The target is a tetratricopeptide repeat-containing protein from Actinomycetes, or perhaps one domain of it. Such repeats are pairs of helices that stack side by side, and they often serve as docking surfaces for other proteins. Nothing here was tested at the bench: the structures and the verdicts on binding alike were computed, not measured.

Target sequence: MDLDSPVLRMCQDGMRAEAEGRPAAARTLFRLAWDASRDDYEACVAAHYLARQQSDPEEILYWNREALARADKVGDDRVAAFYPSLHVGVGLAYERLGDPDRARVAFDRAREHVPALPPGEYGDLLRAAITEGLARLHGPQD

The binder is a 64-residue miniprotein with a loop at its start, two helices and a short loop at its end.

Starting binder sequence: SSSSSSSSSSSFSGLSPSERKKIKSLAKRIYKSQFRIWERIQRLKKEGDPENEEEIKRLQSLLL

Computed backbone of the complex, before any changes:
Amino acid sequence: MDLDSPVLRMCQDGMRAEAEGRPAAARTLFRLAWDASRDDYEACVAAHYLARQQSDPEEILYWNREALARADKVGDDRVAAFYPSLHVGVGLAYERLGDPDRARVAFDRAREHVPALPPGEYGDLLRAAITEGLARLHGPQD
Amino acid sequence: SSSSSSSSSSSFSGLSPSERKKIKSLAKRIYKSQFRIWERIQRLKKEGDPENEEEIKRLQSLLL
């Protein structure tokens, strides 16, 4: 896998647009990346980034579930560390949709994949998102 | 005399304003950290050192 992929470059450009406060441009680039994807790895990455730029939680759910399906098709260590983020995306979408049971299942699945996260800032932030999501959704019973 | 306060059950169909703010703040930090991973990959590729290939592959496995 390398950054010479046009799809991965579009994803990087979309993230730059996000960082520069241009979400509409980011969404366009992520959609172009999705449309141009050539394999399940590229499709997974593009779908997840596209999902986070949707305002409708049903769209967020749709694209994160597409990303999960594509990660499953890749099925090797290139995507092992993707699963915490993908399941958090599904869980957050279910929270906004008012489905706490499915949200909790998604955050539990994210937690199961935590060992794949690296040490460092990115991994720490994902672990925090999972801990906080489960805390919001944990009721008197498990 | 004491004032009584009534607490209302919040519907789970949405998140509280405080919860939404925390989620958004954390998401922004995650996105910035991911962007730095992408930038590091790009910088390593521009350096052109073949010893960076394994680090690039490792960083590419962390893009989500």

The site lies mostly on the target's helices. One greasy patch includes the target's Leu8, Cys11, Met15 and Tyr49, another its Val45, Phe82 and Leu86, and a third its Leu125, Leu126, Ala128 and Ala129. Charged residues, among them Arg52, Glu95, Glu132 and Arg136, lie around them. In the starting design, binder helix 1 supplied most of the contacts: Leu26 and Ile30 met the third patch, and Trp38 the first. At the binder's end, Leu64 filled the second.

The first variant, p.Ser13Thr+p.Leu26Arg+p.Leu63Met, changed two loop residues and, in helix 1, Leu26. It was predicted to leave binding about where it was, so the working design stayed the same. Leu26 had packed on the target's Leu125, Ala128 and Ala129. Arg26 kept most of that packing and added a salt bridge to Glu132, a pairing of opposite charges that may have offset the lost greasy contact. Met63 kept its backbone hydrogen bond to Tyr49, while position 13 made no lasting contact.

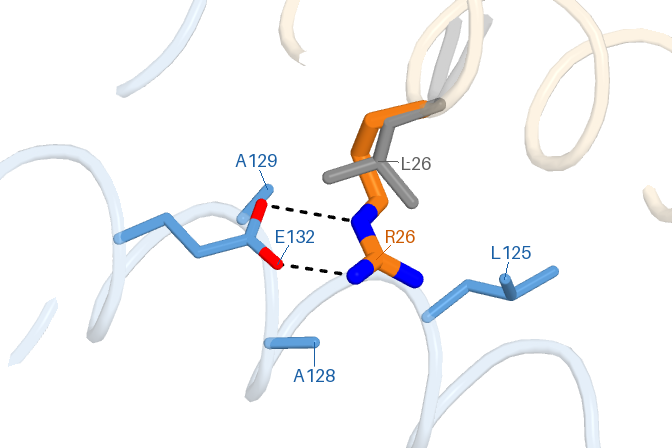
p.Leu26Arg, with the old side chain gray, the new one orange, and the target's Leu125, Ala128, Ala129 and Glu132 blue. Only one of the repeated predictions is pictured each time, with dashes for its possible hydrogen bonds; the text counts only contacts that most of the models share.

Next came p.Glu19Asn+p.Leu26Lys+p.Arg29Tyr, all in helix 1. Binding was predicted to weaken greatly, and the variant was dropped. Before, Glu19 had packed on the target's Arg136, its opposite in charge, and Leu26 and Arg29 had both touched Leu125. The model could not place this variant with confidence, so there are no new contacts to explain the fall, and the blame cannot be divided.

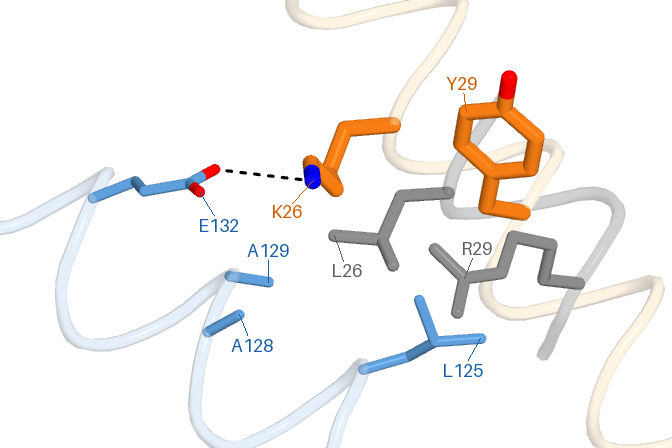
p.Leu26Lys and p.Arg29Tyr beside the target's Leu125, Ala128, Ala129 and Glu132.

The following variant paired p.Ile37Leu in helix 1 with p.Gln60Tyr in helix 2. Predicted binding hardly moved, and the working design was kept. Ile37 had packed on the target's Tyr122, and Leu37 lost that contact. Tyr60 packed on Leu3 and Leu8 and its side chain bonded to the backbone of Leu3, while its own backbone still bonded to Tyr41. The gain at one position may have balanced the loss at the other.

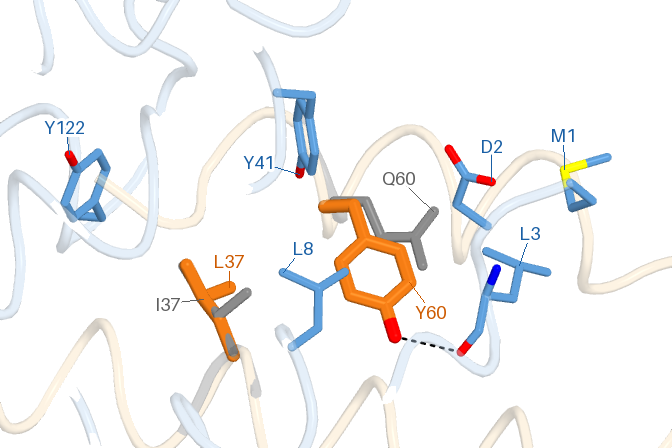
p.Gln60Tyr and p.Ile37Leu, with the target's Met1, Asp2, Leu3, Leu8, Tyr41 and Tyr122.

Two helix 1 residues changed in p.Leu26Asn+p.Trp38Leu. Again the prediction was for little change, and nothing was carried forward. Trp38 had spread over the target's Leu8, Cys11, Gln12, Met15 and Tyr49, with a hydrogen bond to Tyr49; the smaller Leu38 kept only Gln12 and Met15. Asn26 swapped greasy packing for a hydrogen bond to Glu132, which also gained a salt bridge from the binder's Lys22. These new polar links may have made up for the lost aromatic surface.

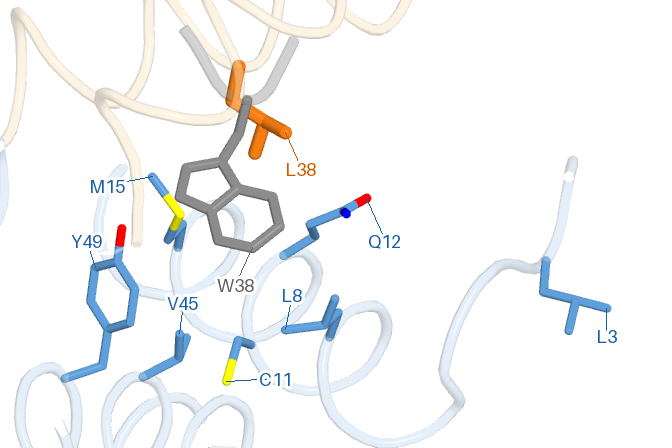
p.Trp38Leu among the target's Leu3, Leu8, Cys11, Gln12, Met15, Val45 and Tyr49.

In p.Ser13Gln+p.Ile30Met+p.Ser33Asn, one loop residue and two helix 1 residues were replaced. The model predicted a large loss of binding, and the working design stood. Ile30 had packed on the target's Tyr122, Leu125 and Leu126, and the small Ser33 had fitted against Glu121 and Tyr122 while bonding to the latter's backbone. With no reliable placement of the new side chains, the contacts offer no cause.

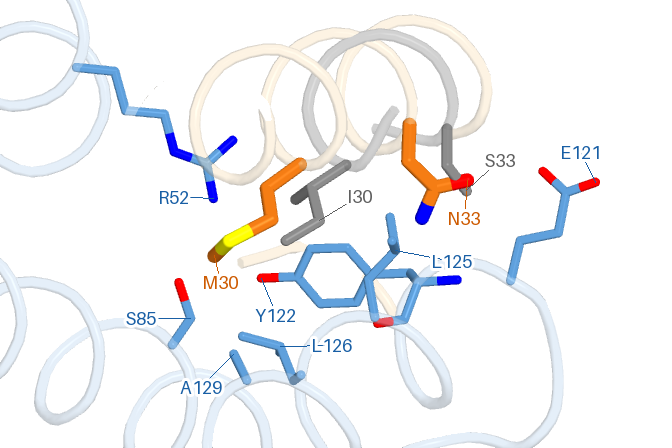
p.Ile30Met and p.Ser33Asn, with the target's Arg52, Ser85, Glu121, Tyr122, Leu125, Leu126 and Ala129.

Another variant joined p.Phe12Asp, in the first loop, to p.Gln34Ser, in helix 1. It was predicted to weaken binding and was not kept. Phe12 had packed on the target's Glu95, Pro100 and Leu137; Asp12 held on to none of them. Ser34 lost the hydrogen bond Gln34 had made to Arg52 and only grazed Met15 and Tyr122. An acid near Glu95 and a shorter side chain at 34 are both plausible causes, but they were not tested apart.

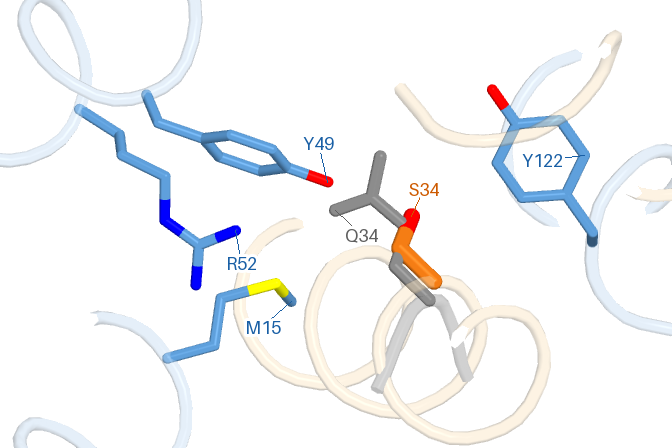
p.Gln34Ser near the target's Met15, Tyr49, Arg52 and Tyr122.

p.Glu19Pro+p.Leu26Val+p.Leu63Ala followed, two substitutions in helix 1 and one in the end loop. Predicted binding dropped sharply, leaving the working design in place. Pro19 lost touch with the target's Arg136, Val26 made only slight contact with Ala129 and Glu132, and Ala63 gave up its backbone bond to Tyr49 for packing on Tyr122. Trp38 also lost Cys11 and Tyr49. Proline fits poorly inside a helix, which may have contributed.

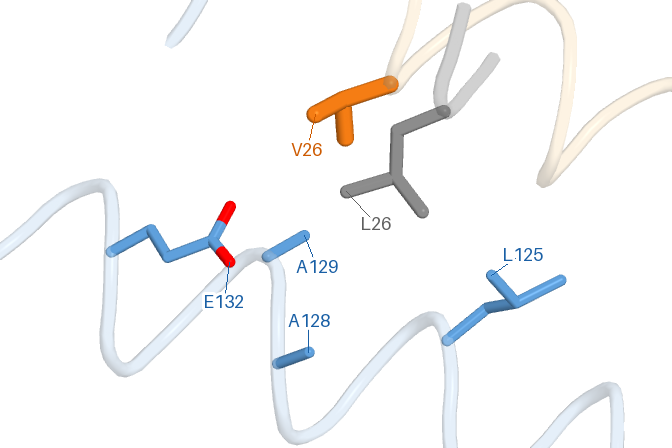
p.Leu26Val, with the target's Leu125, Ala128, Ala129 and Glu132.

The next variant, p.Phe35Ile+p.Lys45Leu, altered two more helix 1 positions. It was predicted to strengthen binding and became the working design. Phe35 had packed on the target's Met15, Arg16 and Ala19, whereas Ile35 touched Met15 and Ala19 only lightly. Leu45 kept Lys45's packing on Leu3 and added Asp4. The binder's Tyr31 now reached Met15 and Glu18, perhaps because the smaller Ile35 left it room. Which substitution mattered more is unknown.

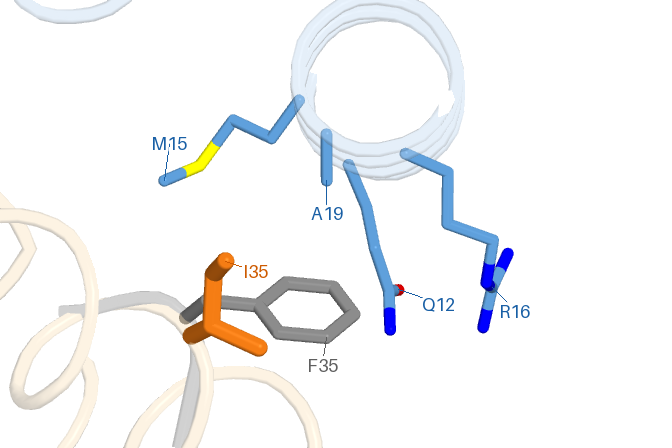
p.Phe35Ile beside the target's Gln12, Met15, Arg16 and Ala19.

On that design, p.Gln34Arg+p.Leu64Val changed helix 1 and the end loop. This too was predicted to improve binding, and both substitutions were carried forward. Gln34 had bonded to the target's Arg52; Arg34 instead bonded to His48, Ser85 and Tyr122, despite sitting near the like charge of Arg52. Val64 kept its packing on Val45, His48, Phe82 and Leu86, and its backbone bond to Tyr122. Arginine's capacity for several hydrogen bonds is a likely part of the gain.

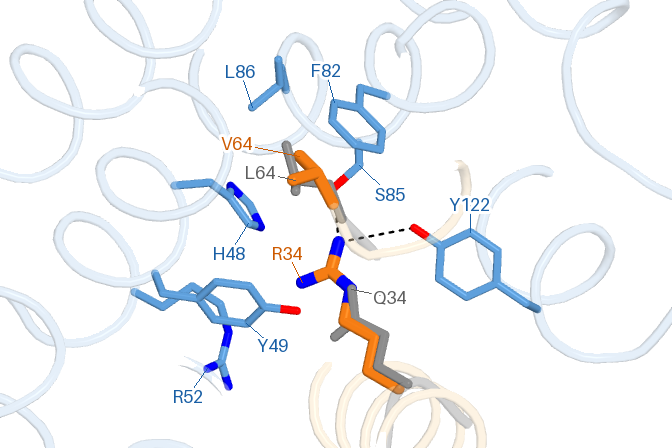
p.Leu64Val and p.Gln34Arg, with the target's His48, Tyr49, Arg52, Phe82, Ser85, Leu86 and Tyr122.

Then came p.Leu26Ile+p.Leu45Tyr, both in helix 1. Binding was predicted to weaken, and the working design did not change. Ile26 packed on the target's Ala129 alone, no longer on Leu125 or Ala128. Tyr45 gained a side-chain bond to the backbone of Leu3 but lost Asp4. The reduced greasy contact at 26 may have counted, though the pair was never separated.

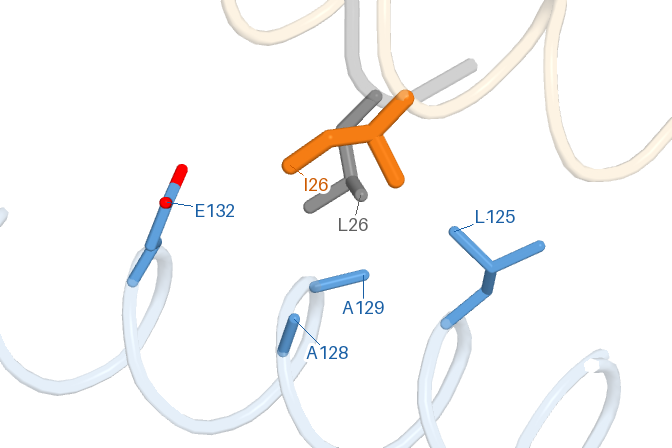
p.Leu26Ile, with the target's Leu125, Ala128, Ala129 and Glu132.

p.Gln60Glu+p.Val64Ala touched helix 2 and the end loop. The predicted loss was large, and the variant went no further. Gln60 had bonded through its side chain to the backbone of the target's Leu3 and through its own backbone to Tyr41; Glu60 turned to Met1. Ala64 dropped Val45 and Leu86, and the whole binder shifted. A smaller side chain filling less of the greasy patch is one reasonable explanation.

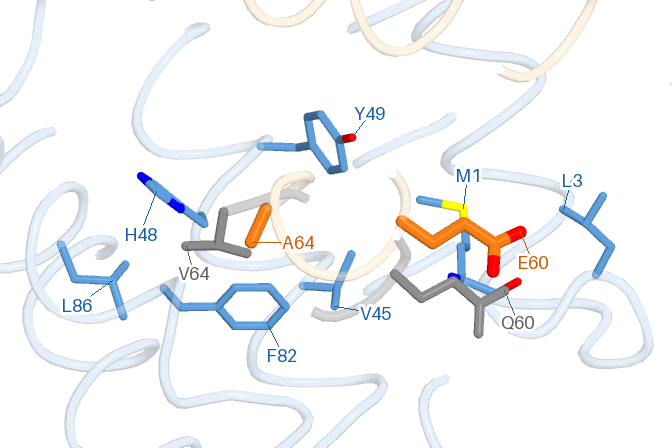
p.Val64Ala and p.Gln60Glu, with the target's Met1, Leu3, Val45, His48, Tyr49, Phe82 and Leu86.

Helix 2 alone was altered in p.Glu53Tyr+p.Gln60Asp. The prediction was weaker binding, so the working design was retained. Tyr53 packed on the target's Leu3 just as Glu53 had. Asp60 kept its backbone bond to Tyr41 but lost the side-chain bond to Leu3, possibly because it is shorter than glutamine.

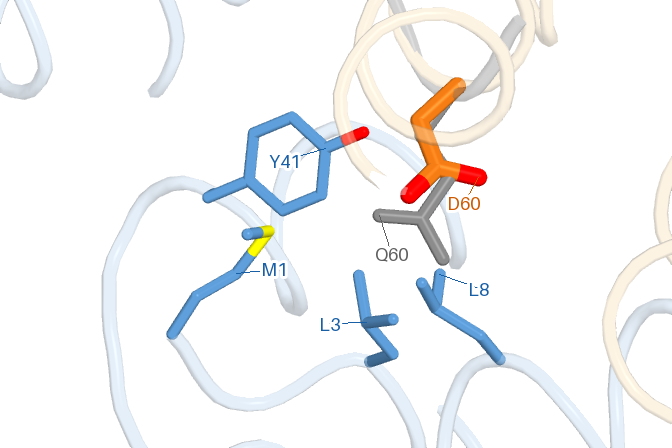
p.Gln60Asp near the target's Met1, Leu3, Leu8 and Tyr41.

p.Ser11Met+p.Lys57Leu paired a loop residue with one in helix 2. Predicted binding was practically level, and neither substitution was adopted. Position 11 made no lasting contact before or after. Lys57 had packed on the target's Met1 and Leu3; Leu57 kept only Leu3, apparently a minor loss.

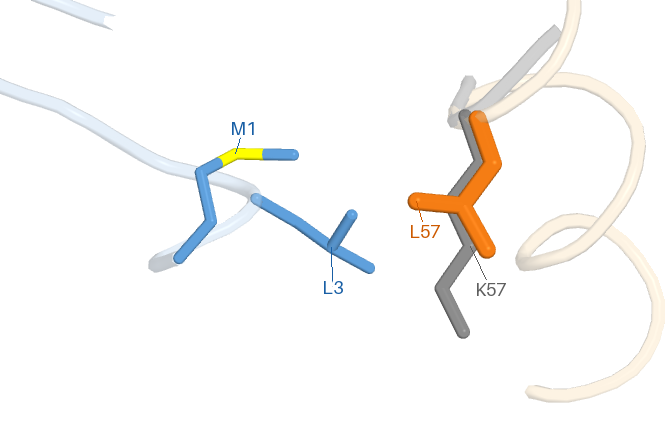
p.Lys57Leu, with the target's Met1 and Leu3.

The variant p.Leu15Phe+p.Leu26Ala+p.Val64Ala changed the first loop, helix 1 and the end loop. It was predicted to bind far more weakly and was rejected. Phe15 packed more fully on the target's Glu95, Arg136 and Leu137, but Ala26 lost all steady contact, and Ala64 kept Val45 and Phe82 without His48 or Leu86. The binder shifted as well. Two shortened greasy side chains plausibly outweighed the larger one.

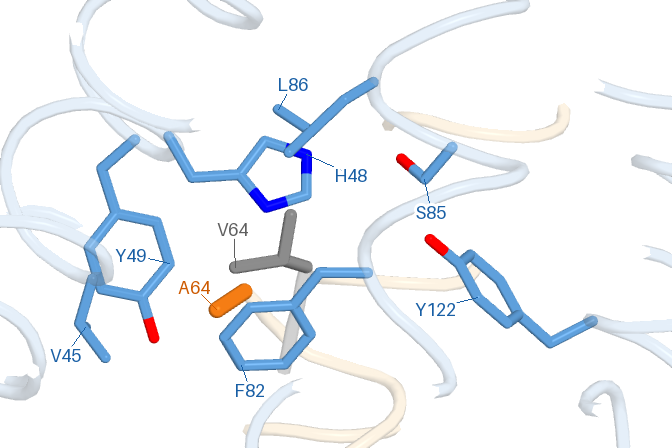
p.Val64Ala among the target's Val45, His48, Tyr49, Phe82, Ser85, Leu86 and Tyr122.

With p.Tyr31Arg+p.Gln60Tyr, one residue changed in each helix. No real shift in binding was predicted, and the working design remained. Tyr31 had bonded to the backbone of the target's Met15 and Ala19; Arg31 formed a salt bridge with Glu18 but sat near the like-charged Arg52. Tyr60 again packed on Leu3 and Leu8. These gains and losses may simply have cancelled.

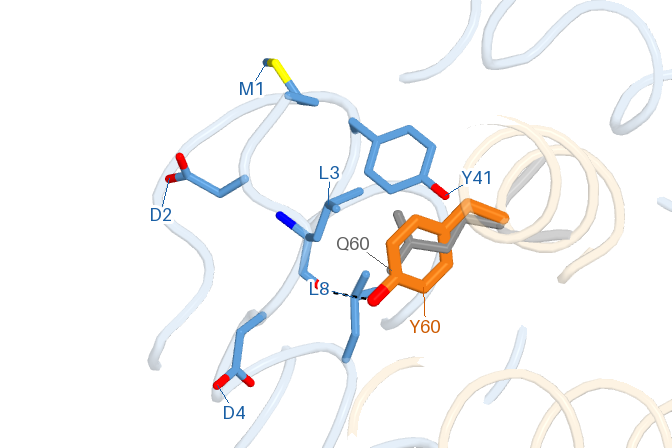
p.Gln60Tyr, with the target's Met1, Asp2, Leu3, Asp4, Leu8 and Tyr41.

Three loop positions changed in p.Ser6Pro+p.Ser13Pro+p.Leu63Ile. Stronger binding was predicted, and all three substitutions entered the working design. Pro6 touched nothing steadily, while Pro13 packed on the target's Arg96. Leu63 had packed on Leu8; Ile63 moved to Val45 and Phe82 and kept its backbone bond to Tyr49. The added greasy contact at 63 may have helped, but the prolines' share is unresolved.

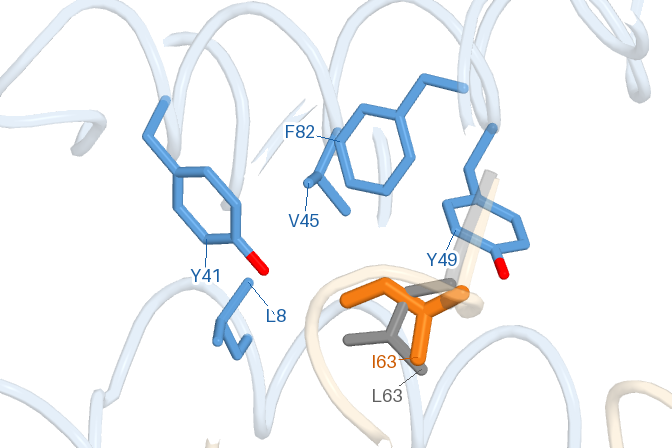
p.Leu63Ile, with the target's Leu8, Tyr41, Val45, Tyr49 and Phe82.

p.Phe12Tyr+p.Gln60Phe placed a new aromatic ring in the first loop and another in helix 2. Binding was predicted to stay much the same, so the working design was unchanged. Tyr12 kept the target's Glu95 and Arg96 but lost Leu92. Phe60 could not make the side-chain bond to Leu3, yet packed on Met1, Leu3 and Leu8, a plausible exchange of polar for greasy contact.

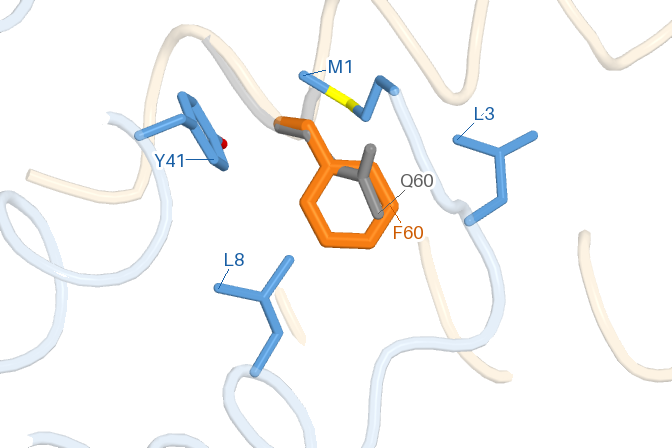
p.Gln60Phe near the target's Met1, Leu3, Leu8 and Tyr41.

Last was p.Ser4Tyr+p.Phe12Tyr+p.Leu62Tyr, all in loops. It too was predicted to make no clear difference and was not carried forward. Tyr4 found no steady partner, and Tyr12 packed on the same target residues as Phe12. Tyr62 added Ala81 and Tyr122 to Leu62's contact with Pro118; the contacts do not show why this brought no gain.

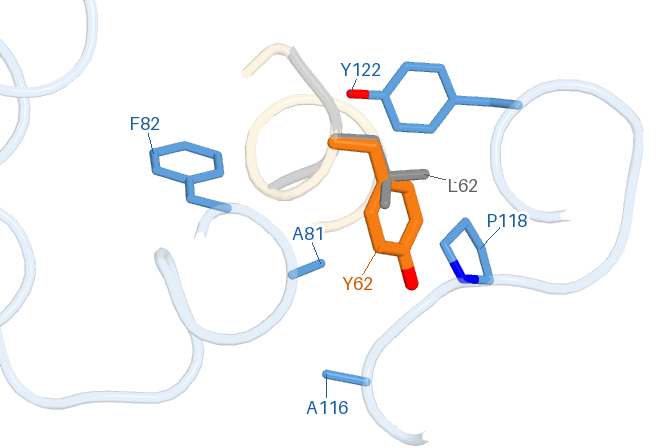
p.Leu62Tyr, with the target's Ala81, Phe82, Ala116, Pro118 and Tyr122.

The best design overall was therefore the one carrying p.Ser6Pro+p.Ser13Pro+p.Gln34Arg+p.Phe35Ile+p.Lys45Leu+p.Leu63Ile+p.Leu64Val, predicted to bind far more strongly than the start.

Best design sequence: SSSSSPSSSSSFPGLSPSERKKIKSLAKRIYKSRIRIWERIQRLLKEGDPENEEEIKRLQSLIV

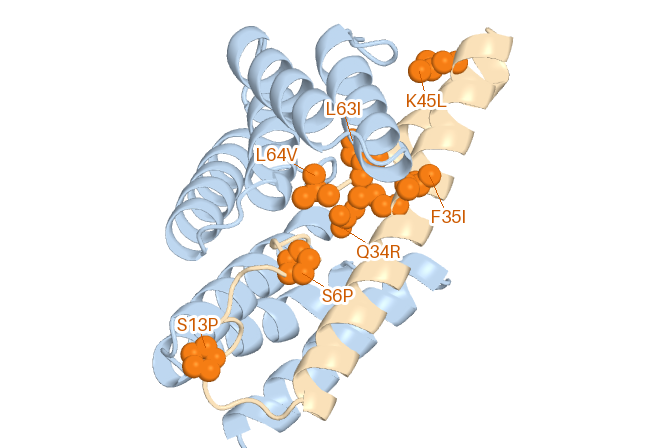
The whole complex, with the target pale blue, the binder pale orange, and the side chains that differ from the start shown as orange spheres.

Taken together, the predictions favor a binder whose first helix and end loop carry the interface. Position 64 wants a branched greasy side chain for the target's Val45, His48, Phe82 and Leu86; alanine there came with a large loss both times, though never alone. Position 63 did best as isoleucine, and 34 as arginine, which can bond to His48, Ser85 and Tyr122. Position 26 suits leucine, while arginine or asparagine that reaches Glu132 was tolerated; valine, isoleucine and alanine all lost packing in variants that fell. Trp38 covers much of the first patch, yet its loss was tolerated in the one variant that tried it. Position 45 favors leucine against Leu3, and position 12 an aromatic ring. Position 60 accepts glutamine, tyrosine or phenylalanine, but both acids there accompanied weaker predictions. It also seems wise to avoid proline within helix 1 and an acid at position 12. Because every variant combined substitutions, these are leanings to test one at a time, not settled rules.